The target was a sugar metabolism transcriptional regulator from Gammaproteobacteria.

Target sequence: MSILMELRNYLAERKRASLKDLATHFDTTDDAMRGMLEKWEQKGKVSRCAQPDCGGCTIGCAAGPGEIYEWVER

Starting antibody Fv, numbered sequentially along each chain: VH: QVQLVQSGAEVKKPGSSVKVSCKVSGGIDSDFIANWVRQAPGQGLEWMGRILSVLGVTNYAQKFQGRVTITADESTSTAYMELSSLRSEDTAVYYCARRDFSLDREIWGQGTMVTVSS VL: DIQMTQSPSSLSASVGDRVTITCQASQDVGNELNWYQHKPGKAPNLLISDANKLQTGVPSRFSGSGSGTHFTFTISSLQPEDIATYYCQHRDNGKSLTFGQGTKLEIK

The two are predicted to dock like this:
């Protein structure tokens, strides 16, 4: 299975993950992970939460590694 | 079953270059992460670099920076490693590897023996 | 820049013995430490990821533990097919990979 499809499936299962956790899981840099996630954002499958209080992630964002990505249910 | 198939053994002269290929067999993956690792006789495993094919992003071990070039052809699901300015100490078995994140395992090629001798 | 130092460099043990190999990282790597088996004439094989996660299809006699800078790999009961060189490895999120120097395991 392609790396992009594995990324999509991972987020579809977990519903949300931090950029740091995604980069660690897929063994790549934050910048490269953003590039791959952008492909799924452009398709409307994933949305980015860059703010500390983007939906229920306020505590996690304040203590965590930064950006949160969420699976988009249709 | 997905396998990584590498190009055959090569004998090279000092100062020349070698390009080793690594192709997916039994799969349809167009994008991938490929790592290249070598082992010289009597030595341990040594990472050379990697490519993220979908973005064309490479990272090289400092030891090989300037001599190694890793590329990918997504249309054939093939990664390439080219090592230039070969020396006798570059005699080694060269491996490619990819990780299957859904099965949480790695897939390795069979290895390619490169011998550098005059 | 992270270096991985294994101990011992080689060892001999009998079938059925408990075998322990250690790996020390030059910096804190959290749990991002993997263990590989490399048999002559074969490609390297990932046995344990993230310090203690046994890979699919790997026998349960293999285990790992530790965090930070000190890690342990154990074979609970050595089998003849376990003759190999074992490596610890750290991945720095796509920037680099570092293998330890290896531990050669022989059967007495």
């Amino acid at each position: 299975m392609s790396i992009l499809m594995e990324l999509r499936n991972y987020l579809a299962e977990r519903k949300r993950a931090s950029l740091k956790d995604l980069a660690t899981h897929f063994d790549t840099t934050d910048d490269a992970m953003r590039g791959m996630l952008e492909k799924w954002e452009q398709k409307g499958k994933v949305s980015r939460c860059a703010q500390p209080d983007c939906g229920g992630c306020t505590i996690g964002c304040a203590a965590g590694p930064g950006e949160i990505y969420e699976w988009v249910e249709r | 079953q997905v396998q990584l198939v590498q190009s055959g053994a090569e004998v090279k002269k000092p100062g020349s270059s070698v390009k080793v290929s690594c192709k997916v067999s039994g799969g349809i993956d167009s994008d991938f992460i490929a790592n290249w690792v070598r082992q010289a006789p009597g030595q341990g495993l040594e990472w050379m670099g990697r490519i993220l094919s979908v973005l064309g992003v490479t990272n090289y071990a400092q030891k090989f920076q300037g001599r190694v070039t890793i590329t990918a052809d997504e249309s054939t699901s093939t990664a390439y490693m080219e090592l230039s300015s070969l020396r006798s100490e570059d005699t080694a078995v060269y491996y490619c590897a990819r990780r299957d994140f859904s099965l949480d395992r790695e897939i390795w090629g069979q290895g390619t023996m490169v011998t550098v001798s005059s | 820049d992270i270096q991985m130092t294994q101990s011992p460099s080689s060892l001999s043990a009998s079938v059925g013995d408990r075998v322990t190999i250690t790996c020390q990282a030059s910096q804190d790597v959290g749990n991002e430490l993997n263990w590989y088996q490399h048999k002559p004439g074969k490609a390297p094989n990932l046995l344990i990821s993230d310090a203690n996660k046994l890979q699919t299809g790997v026998p349960s006699r293999f285990s790992g533990s530790g965090s930070g800078t000190h890690f342990t790999f154990t074979i609970s009961s050595l089998q003849p097919e376990d003759i190999a060189t074992y490596y610890c490895q750290h991945r720095d999120n796509g920037k680099s990979l570092t293998f330890g120097q290896g531990t050669k395991l022989e059967i007495k």

Every structure and binding outcome here came from computation rather than measurement.

## Mutant 1

We began with VH Asp31Glu/Val54Thr and VL Gly94Lys. VH Asp31 hydrogen-bonded to the target's Ser2, Ile3 and Leu4, VH Val54 lay against Leu4, Met36 and Lys39, and the VL Gly94 backbone bonded to Asp27. (Residues without VH or VL are the target's.)

Predicted affinity fell sharply. No reliable complex emerged, so the three changes could not be judged separately.

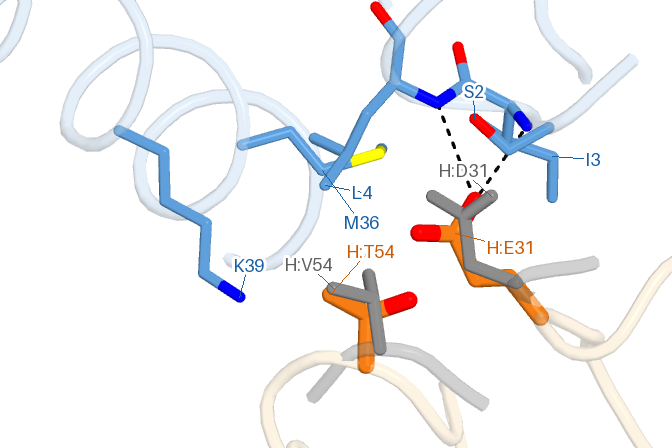
VH Asp31Glu/Val54Thr near Ser2, Ile3, Leu4, Met36 and Lys39, with old side chains gray, new ones orange and target residues blue. Throughout, dashed lines are the polar contacts of just the one model drawn; the text goes by what most predictions agree on, which may be fewer bonds.

## Mutant 2

Next came VH Phe101Tyr and VL Lys53Arg. VH Phe101, in CDR-H3, nestled among Ile3, Glu6, His25 and Phe26, while VL Lys53 had no lasting partner.

The predicted effect was weaker binding. The tyrosine bonded to the Phe26 backbone but left His25, and VL Asn93 lost hydrogen bonds to Thr24 and Thr29. Those losses may have outweighed the gains.

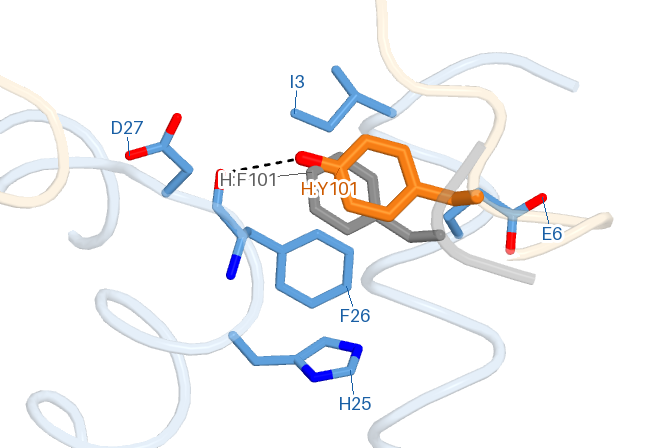
VH Phe101Tyr with Ile3, Glu6, His25, Phe26 and Asp27.

## Mutant 3

This mutant combined VH Leu55Val and VL Arg91Lys. VH Leu55 covered Ala32, Gly35 and Met36, and VL Arg91 formed a salt bridge with Asp27.

The binder's predicted hold loosened. Valine fell short of Met36 and lysine lost the salt bridge, suggesting that reach mattered at one or both positions.

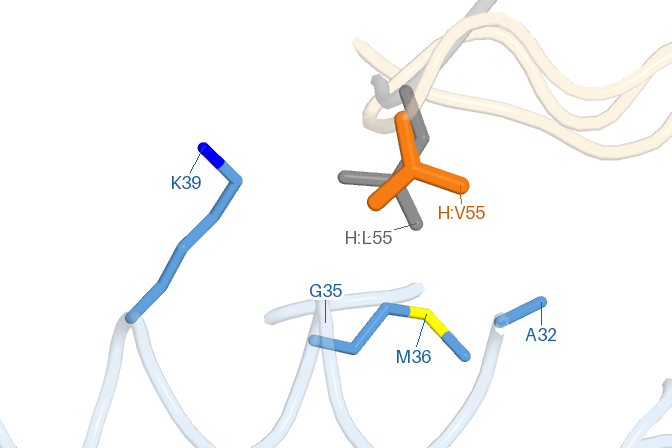
VH Leu55Val with Ala32, Gly35, Met36 and Lys39.

## Mutant 4

VH Ile33Leu/Leu52Arg altered two hydrophobic contacts, with Ile3 and Met36 respectively.

The pair was predicted to be highly unfavorable for binding, and gave no dependable structure. A charge against greasy Met36 was a plausible cause, though it was not tested alone.

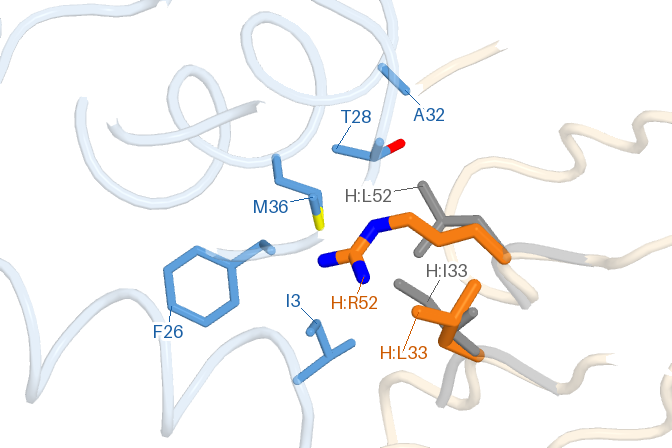
VH Ile33Leu/Leu52Arg laid onto the earlier pose, with Ile3, Phe26, Thr28, Ala32 and Met36.

## Mutant 5

VH Phe101Tyr returned, now with VL Gly94Pro. The phenylalanine sat between Ile3 and Phe26, and the glycine's backbone held Asp27.

With these applied, computed binding went far down, and the placement became uncertain. Proline lacks an amide hydrogen and restricts the backbone, which may have disrupted CDR-L3.

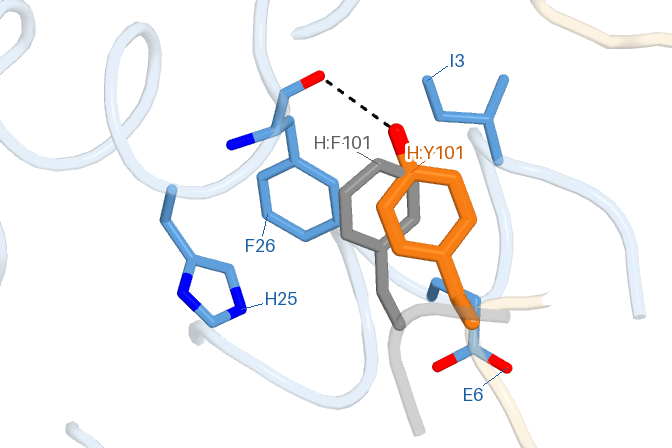
VH Phe101Tyr with Ile3, Glu6, His25 and Phe26.

## Mutant 6

VH Arg50Asn/Phe101His replaced an arginine bonded to the Asp27 backbone, along with the CDR-H3 ring.

This variant was predicted to bind much worse. Asparagine found no steady partner, and histidine kept Phe26 and made a backbone bond to Glu6 but lost Ile3 and His25. Both were probably too small and polar for these roles.

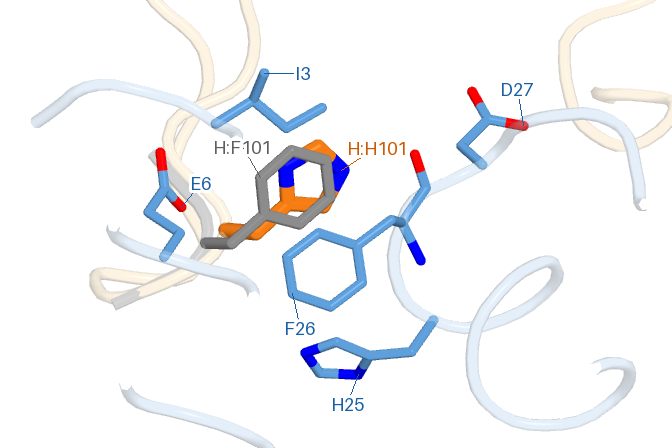
VH Phe101His with Ile3, Glu6, His25, Phe26 and Asp27.

## Mutant 7

VH Leu55Ile/Phe101Leu and VL Gly94Ala changed residues touching, respectively, the Ala32–Met36 helix, the Ile3/Phe26 patch and Asp27.

Modelled affinity dropped steeply, with no trustworthy arrangement to inspect. Changes that looked conservative apparently added up to a poor fit.

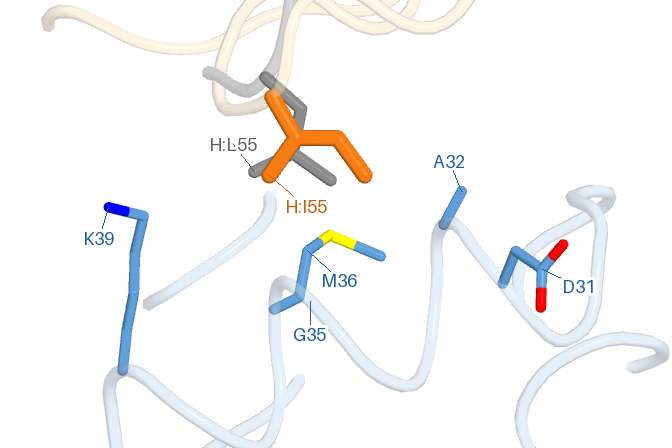
VH Leu55Ile with the target's Asp31, Ala32, Gly35, Met36 and Lys39.

## Mutant 8

In the VH Asp29Glu/Leu52Phe/Asp100Asn mutant, the original residues had touched Met1, touched Met36 and sat near the like-charged Glu6, respectively.

The expected effect was far weaker binding. The complex was too uncertain to read, although phenylalanine might have crowded Met36.

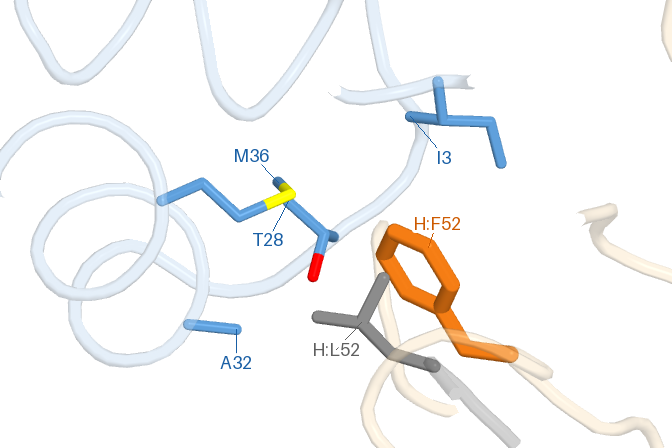
VH Leu52Phe with Ile3, Thr28, Ala32 and Met36.

## Mutant 9

Then came VH Val57Ile/Asp100Ile. VH Val57 made no steady contact, and VH Asp100 placed its negative charge near Glu6.

The predicted hold tightened, and this became the running best. VH Ile57 reached Ala32, VH Ile100 just grazed Glu6, and the VH Ser102 backbone bonded to that glutamate. Added hydrophobic contact and relief of repulsion could both have helped.

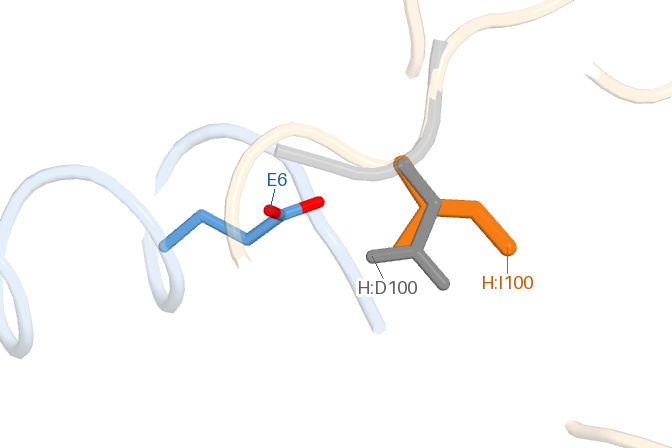
VH Asp100Ile beside Glu6.

## Mutant 10

On that background came VH Arg50Gly/Phe101Tyr and VL Gly94Ser. All three original residues contacted Asp27, and VH Phe101 also kept its usual neighbors.

The set was computed to be strongly unfavorable, and no credible pose remained. Disturbing several partners of Asp27 together may have been too much.

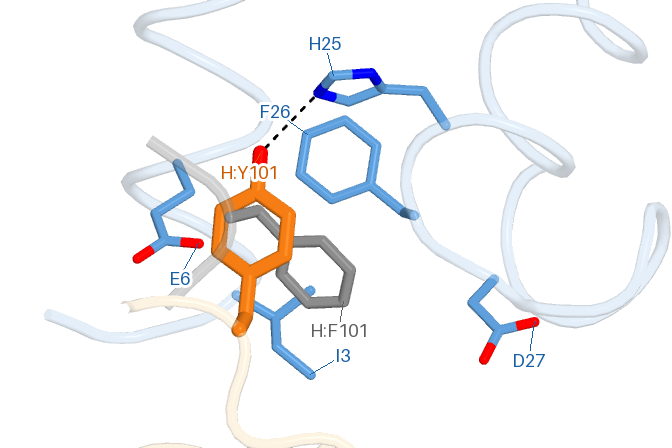
VH Phe101Tyr with Ile3, Glu6, His25, Phe26 and Asp27.

## Mutant 11

Next were VH Ile28Trp/Phe101His and VL Asn93Ser. VH Ile28 brushed Met1, VH Phe101 filled its patch, and VL Asn93 lightly touched Thr24 and Asp27 through Thr29.

Once these were applied, predicted binding went down markedly. Tryptophan still only brushed Met1, and serine rested on Asp27. Histidine again lost Ile3 and His25, suggesting that this site preferred a larger, greasier ring.

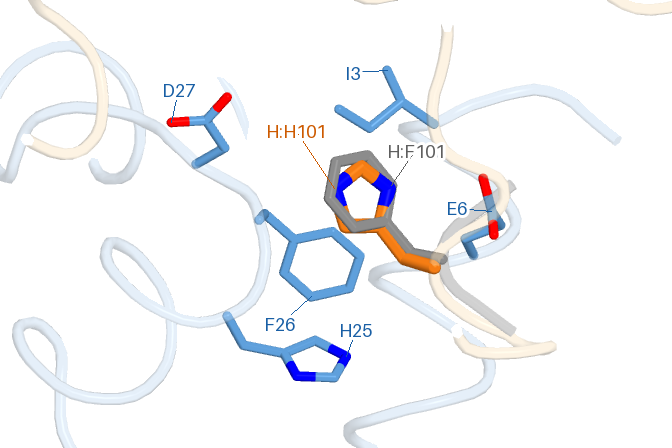
VH Phe101His with Ile3, Glu6, His25, Phe26 and Asp27.

## Mutant 12

VH Phe101Tyr/Arg105Leu came with VL Glu32Leu. VH Phe101 lay among Ile3, Glu6, His25, Phe26 and Asp27, VH Arg105 had no steady contact, and VL Glu32 skimmed Thr24.

This variant was predicted to bind better and became the running best. Tyrosine bonded to the Phe26 backbone, this time keeping His25, while VH Leu105 stayed clear of the target. VL Leu32 settled against Thr24, which also gained contacts from VL Arg91 and Asn93. Since tyrosine had appeared in mutants predicted to bind worse, the gain probably depended on its company.

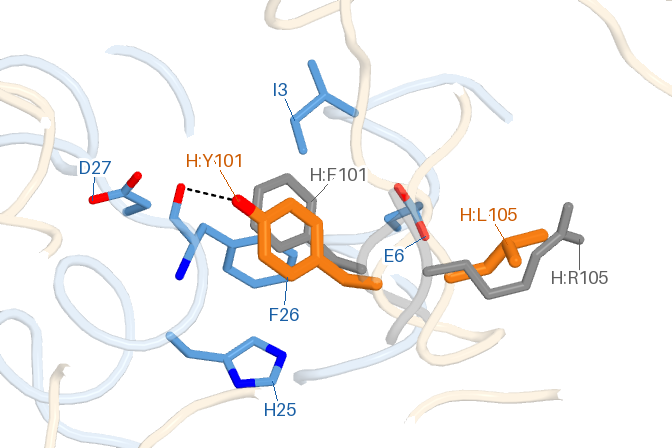
VH Phe101Tyr/Arg105Leu with Ile3, Glu6, His25, Phe26 and Asp27.

## Mutant 13

VL Gln55Leu/Asp92Asn/Leu97Arg changed one residue without a target partner and two at the fringe of Asp27.

Predicted affinity stayed about where it was, so the changes were not kept. VL Arg97 made a salt bridge with Asp27, but VH Arg50 shifted from the Asp27 backbone to Thr28, and VH Val54 lost Met36. Gains and losses perhaps cancelled.

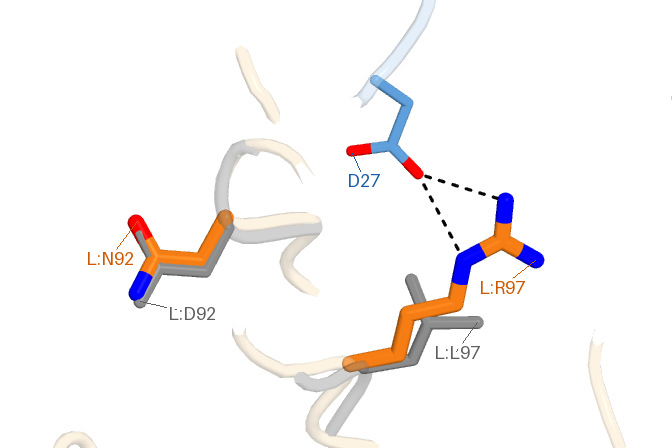
VL Asp92Asn/Leu97Arg beside Asp27.

## Mutant 14

VH Arg50Glu and VL Gly94Asp replaced two hydrogen-bonding partners of Asp27.

The computed effect was much weaker binding, with no convincing complex. Two new carboxylates would be expected to repel Asp27, and possibly the nearby Asp30.

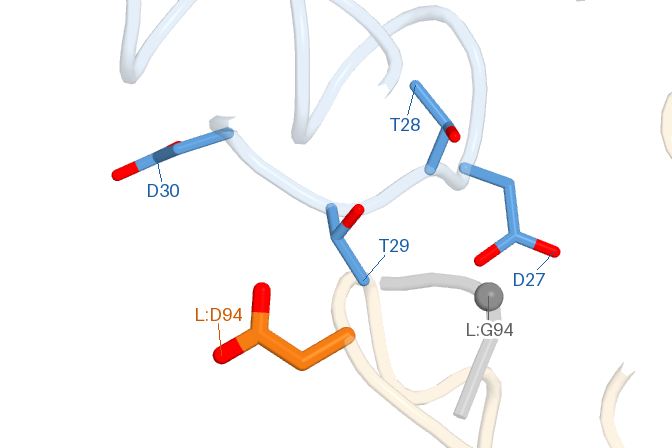
VL Gly94Asp laid onto the earlier pose, with Asp27, Thr28, Thr29 and Asp30.

## Mutant 15

This mutant paired VH Ile100Val with VL Gly94Ala. The isoleucine lightly touched Met1 and Glu6, and the glycine bonded to Asp27.

The modelled hold loosened. Valine leaned on Met1. Alanine met Thr28 but lost the backbone-to-backbone bond with Asp27, and VL Lys95 left Thr29. Even a methyl group may have distorted this loop, consistent with the other glycine replacements.

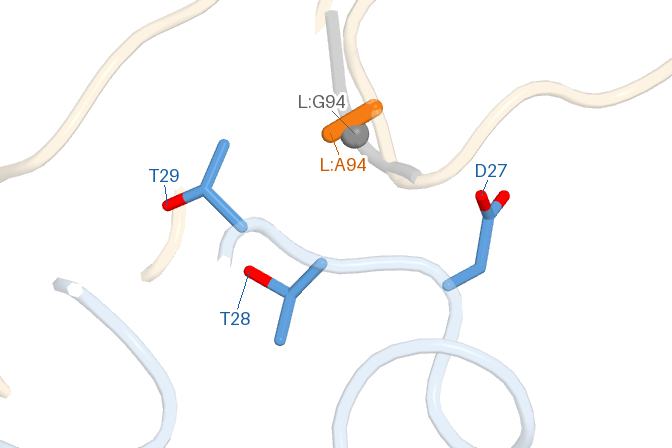
VL Gly94Ala with Asp27, Thr28 and Thr29.

## Mutant 16

VH Asp104Leu was joined by VL Gly30Ser/Leu97Arg. Of the original residues, only VL Leu97 approached the target, at Asp27.

The combination was predicted to be roughly neutral and was set aside. VL Arg97 again bridged to Asp27 while VH Val54 lost Met36, perhaps another even trade.

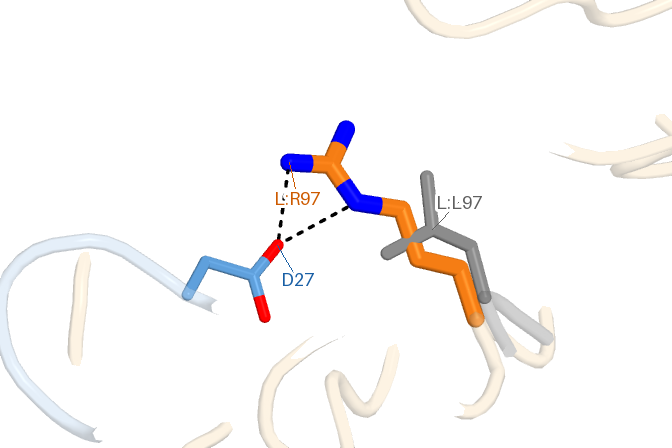
VL Leu97Arg beside Asp27.

## Mutant 17

In VH Ile28Ser/Ser102Glu/Asp104Pro, only the original VH Ser102 had a steady partner, bonding to Glu6 through both backbone and side chain.

With these applied, computed binding went far down. The new glutamate left Glu6 and merely grazed Met1, and bonds to Ser2, Ile3 and Phe26 disappeared. Charge repulsion was a likely cause, though proline may also have reshaped CDR-H3.

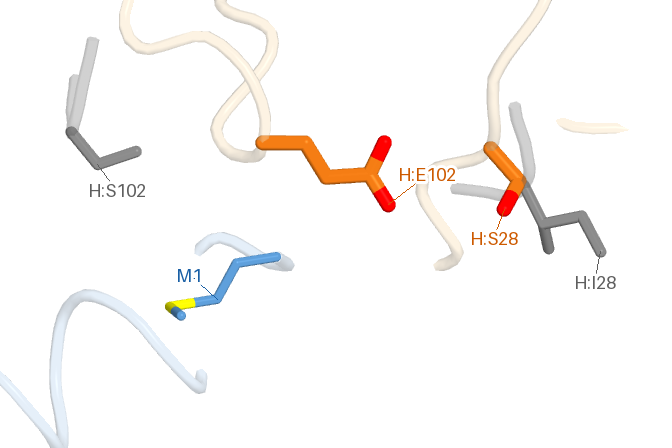
VH Ile28Ser/Ser102Glu near Met1, with the old binder laid onto the new pose.

## Mutant 18

VL Val29Ile/Asp92Asn/Leu97Arg changed a valine with no target contact and the two residues bordering Asp27.

This variant was predicted to bind about as well and was not adopted. The VL Arg97 salt bridge reappeared, but VH Arg50 exchanged the Asp27 backbone for Thr28, possibly offsetting it.

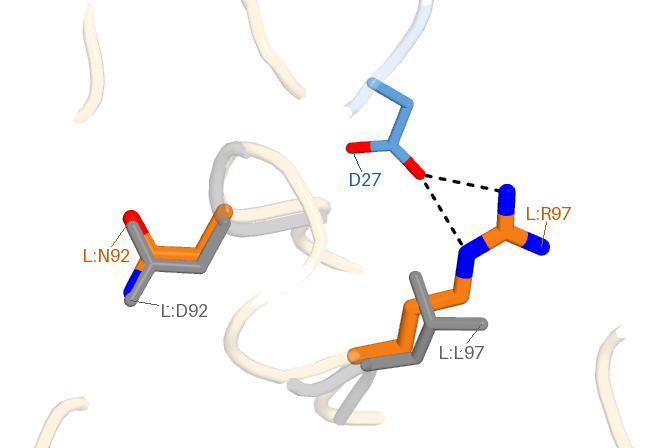
VL Asp92Asn/Leu97Arg beside Asp27.

## What the predictions favored

The overall best was mutant 12, carrying VH Val57Ile/Asp100Ile/Phe101Tyr/Arg105Leu and VL Glu32Leu. It was predicted to bind far better than the start, with a confidently modelled interface.

Final sequence: VH: QVQLVQSGAEVKKPGSSVKVSCKVSGGIDSDFIANWVRQAPGQGLEWMGRILSVLGITNYAQKFQGRVTITADESTSTAYMELSSLRSEDTAVYYCARRIYSLDLEIWGQGTMVTVSS VL: DIQMTQSPSSLSASVGDRVTITCQASQDVGNLLNWYQHKPGKAPNLLISDANKLQTGVPSRFSGSGSGTHFTFTISSLQPEDIATYYCQHRDNGKSLTFGQGTKLEIK

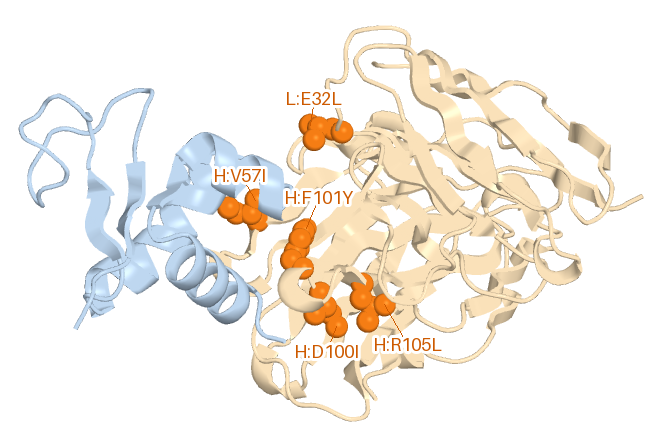
The whole final complex, with the target pale blue, the binder pale orange and side chains differing from the start as orange spheres.

Because changes always came in groups, the preferences at single positions remained inferences. The predictions favored aspartate at VH 31 to hold the target's N-terminus, and aliphatic side chains at VH 33, 52, 54, 55 and 57 against Ile3, Leu4 and the Ala32–Lys39 helix. VH 101 called for phenylalanine or tyrosine between Ile3 and Phe26, flanked near Glu6 by isoleucine at VH 100 and serine at VH 102. Asp27 was best served by arginines at VH 50 and VL 91 and glycine at VL 94, and Thr24 by VL Leu32 and Asn93.

The predictions disfavored acidic side chains near Glu6 or Asp27, histidine at VH 101, charge or extra bulk at VH 52, and every replacement tried for VL Gly94. A further salt bridge to Asp27, from VL 97, brought no net predicted gain.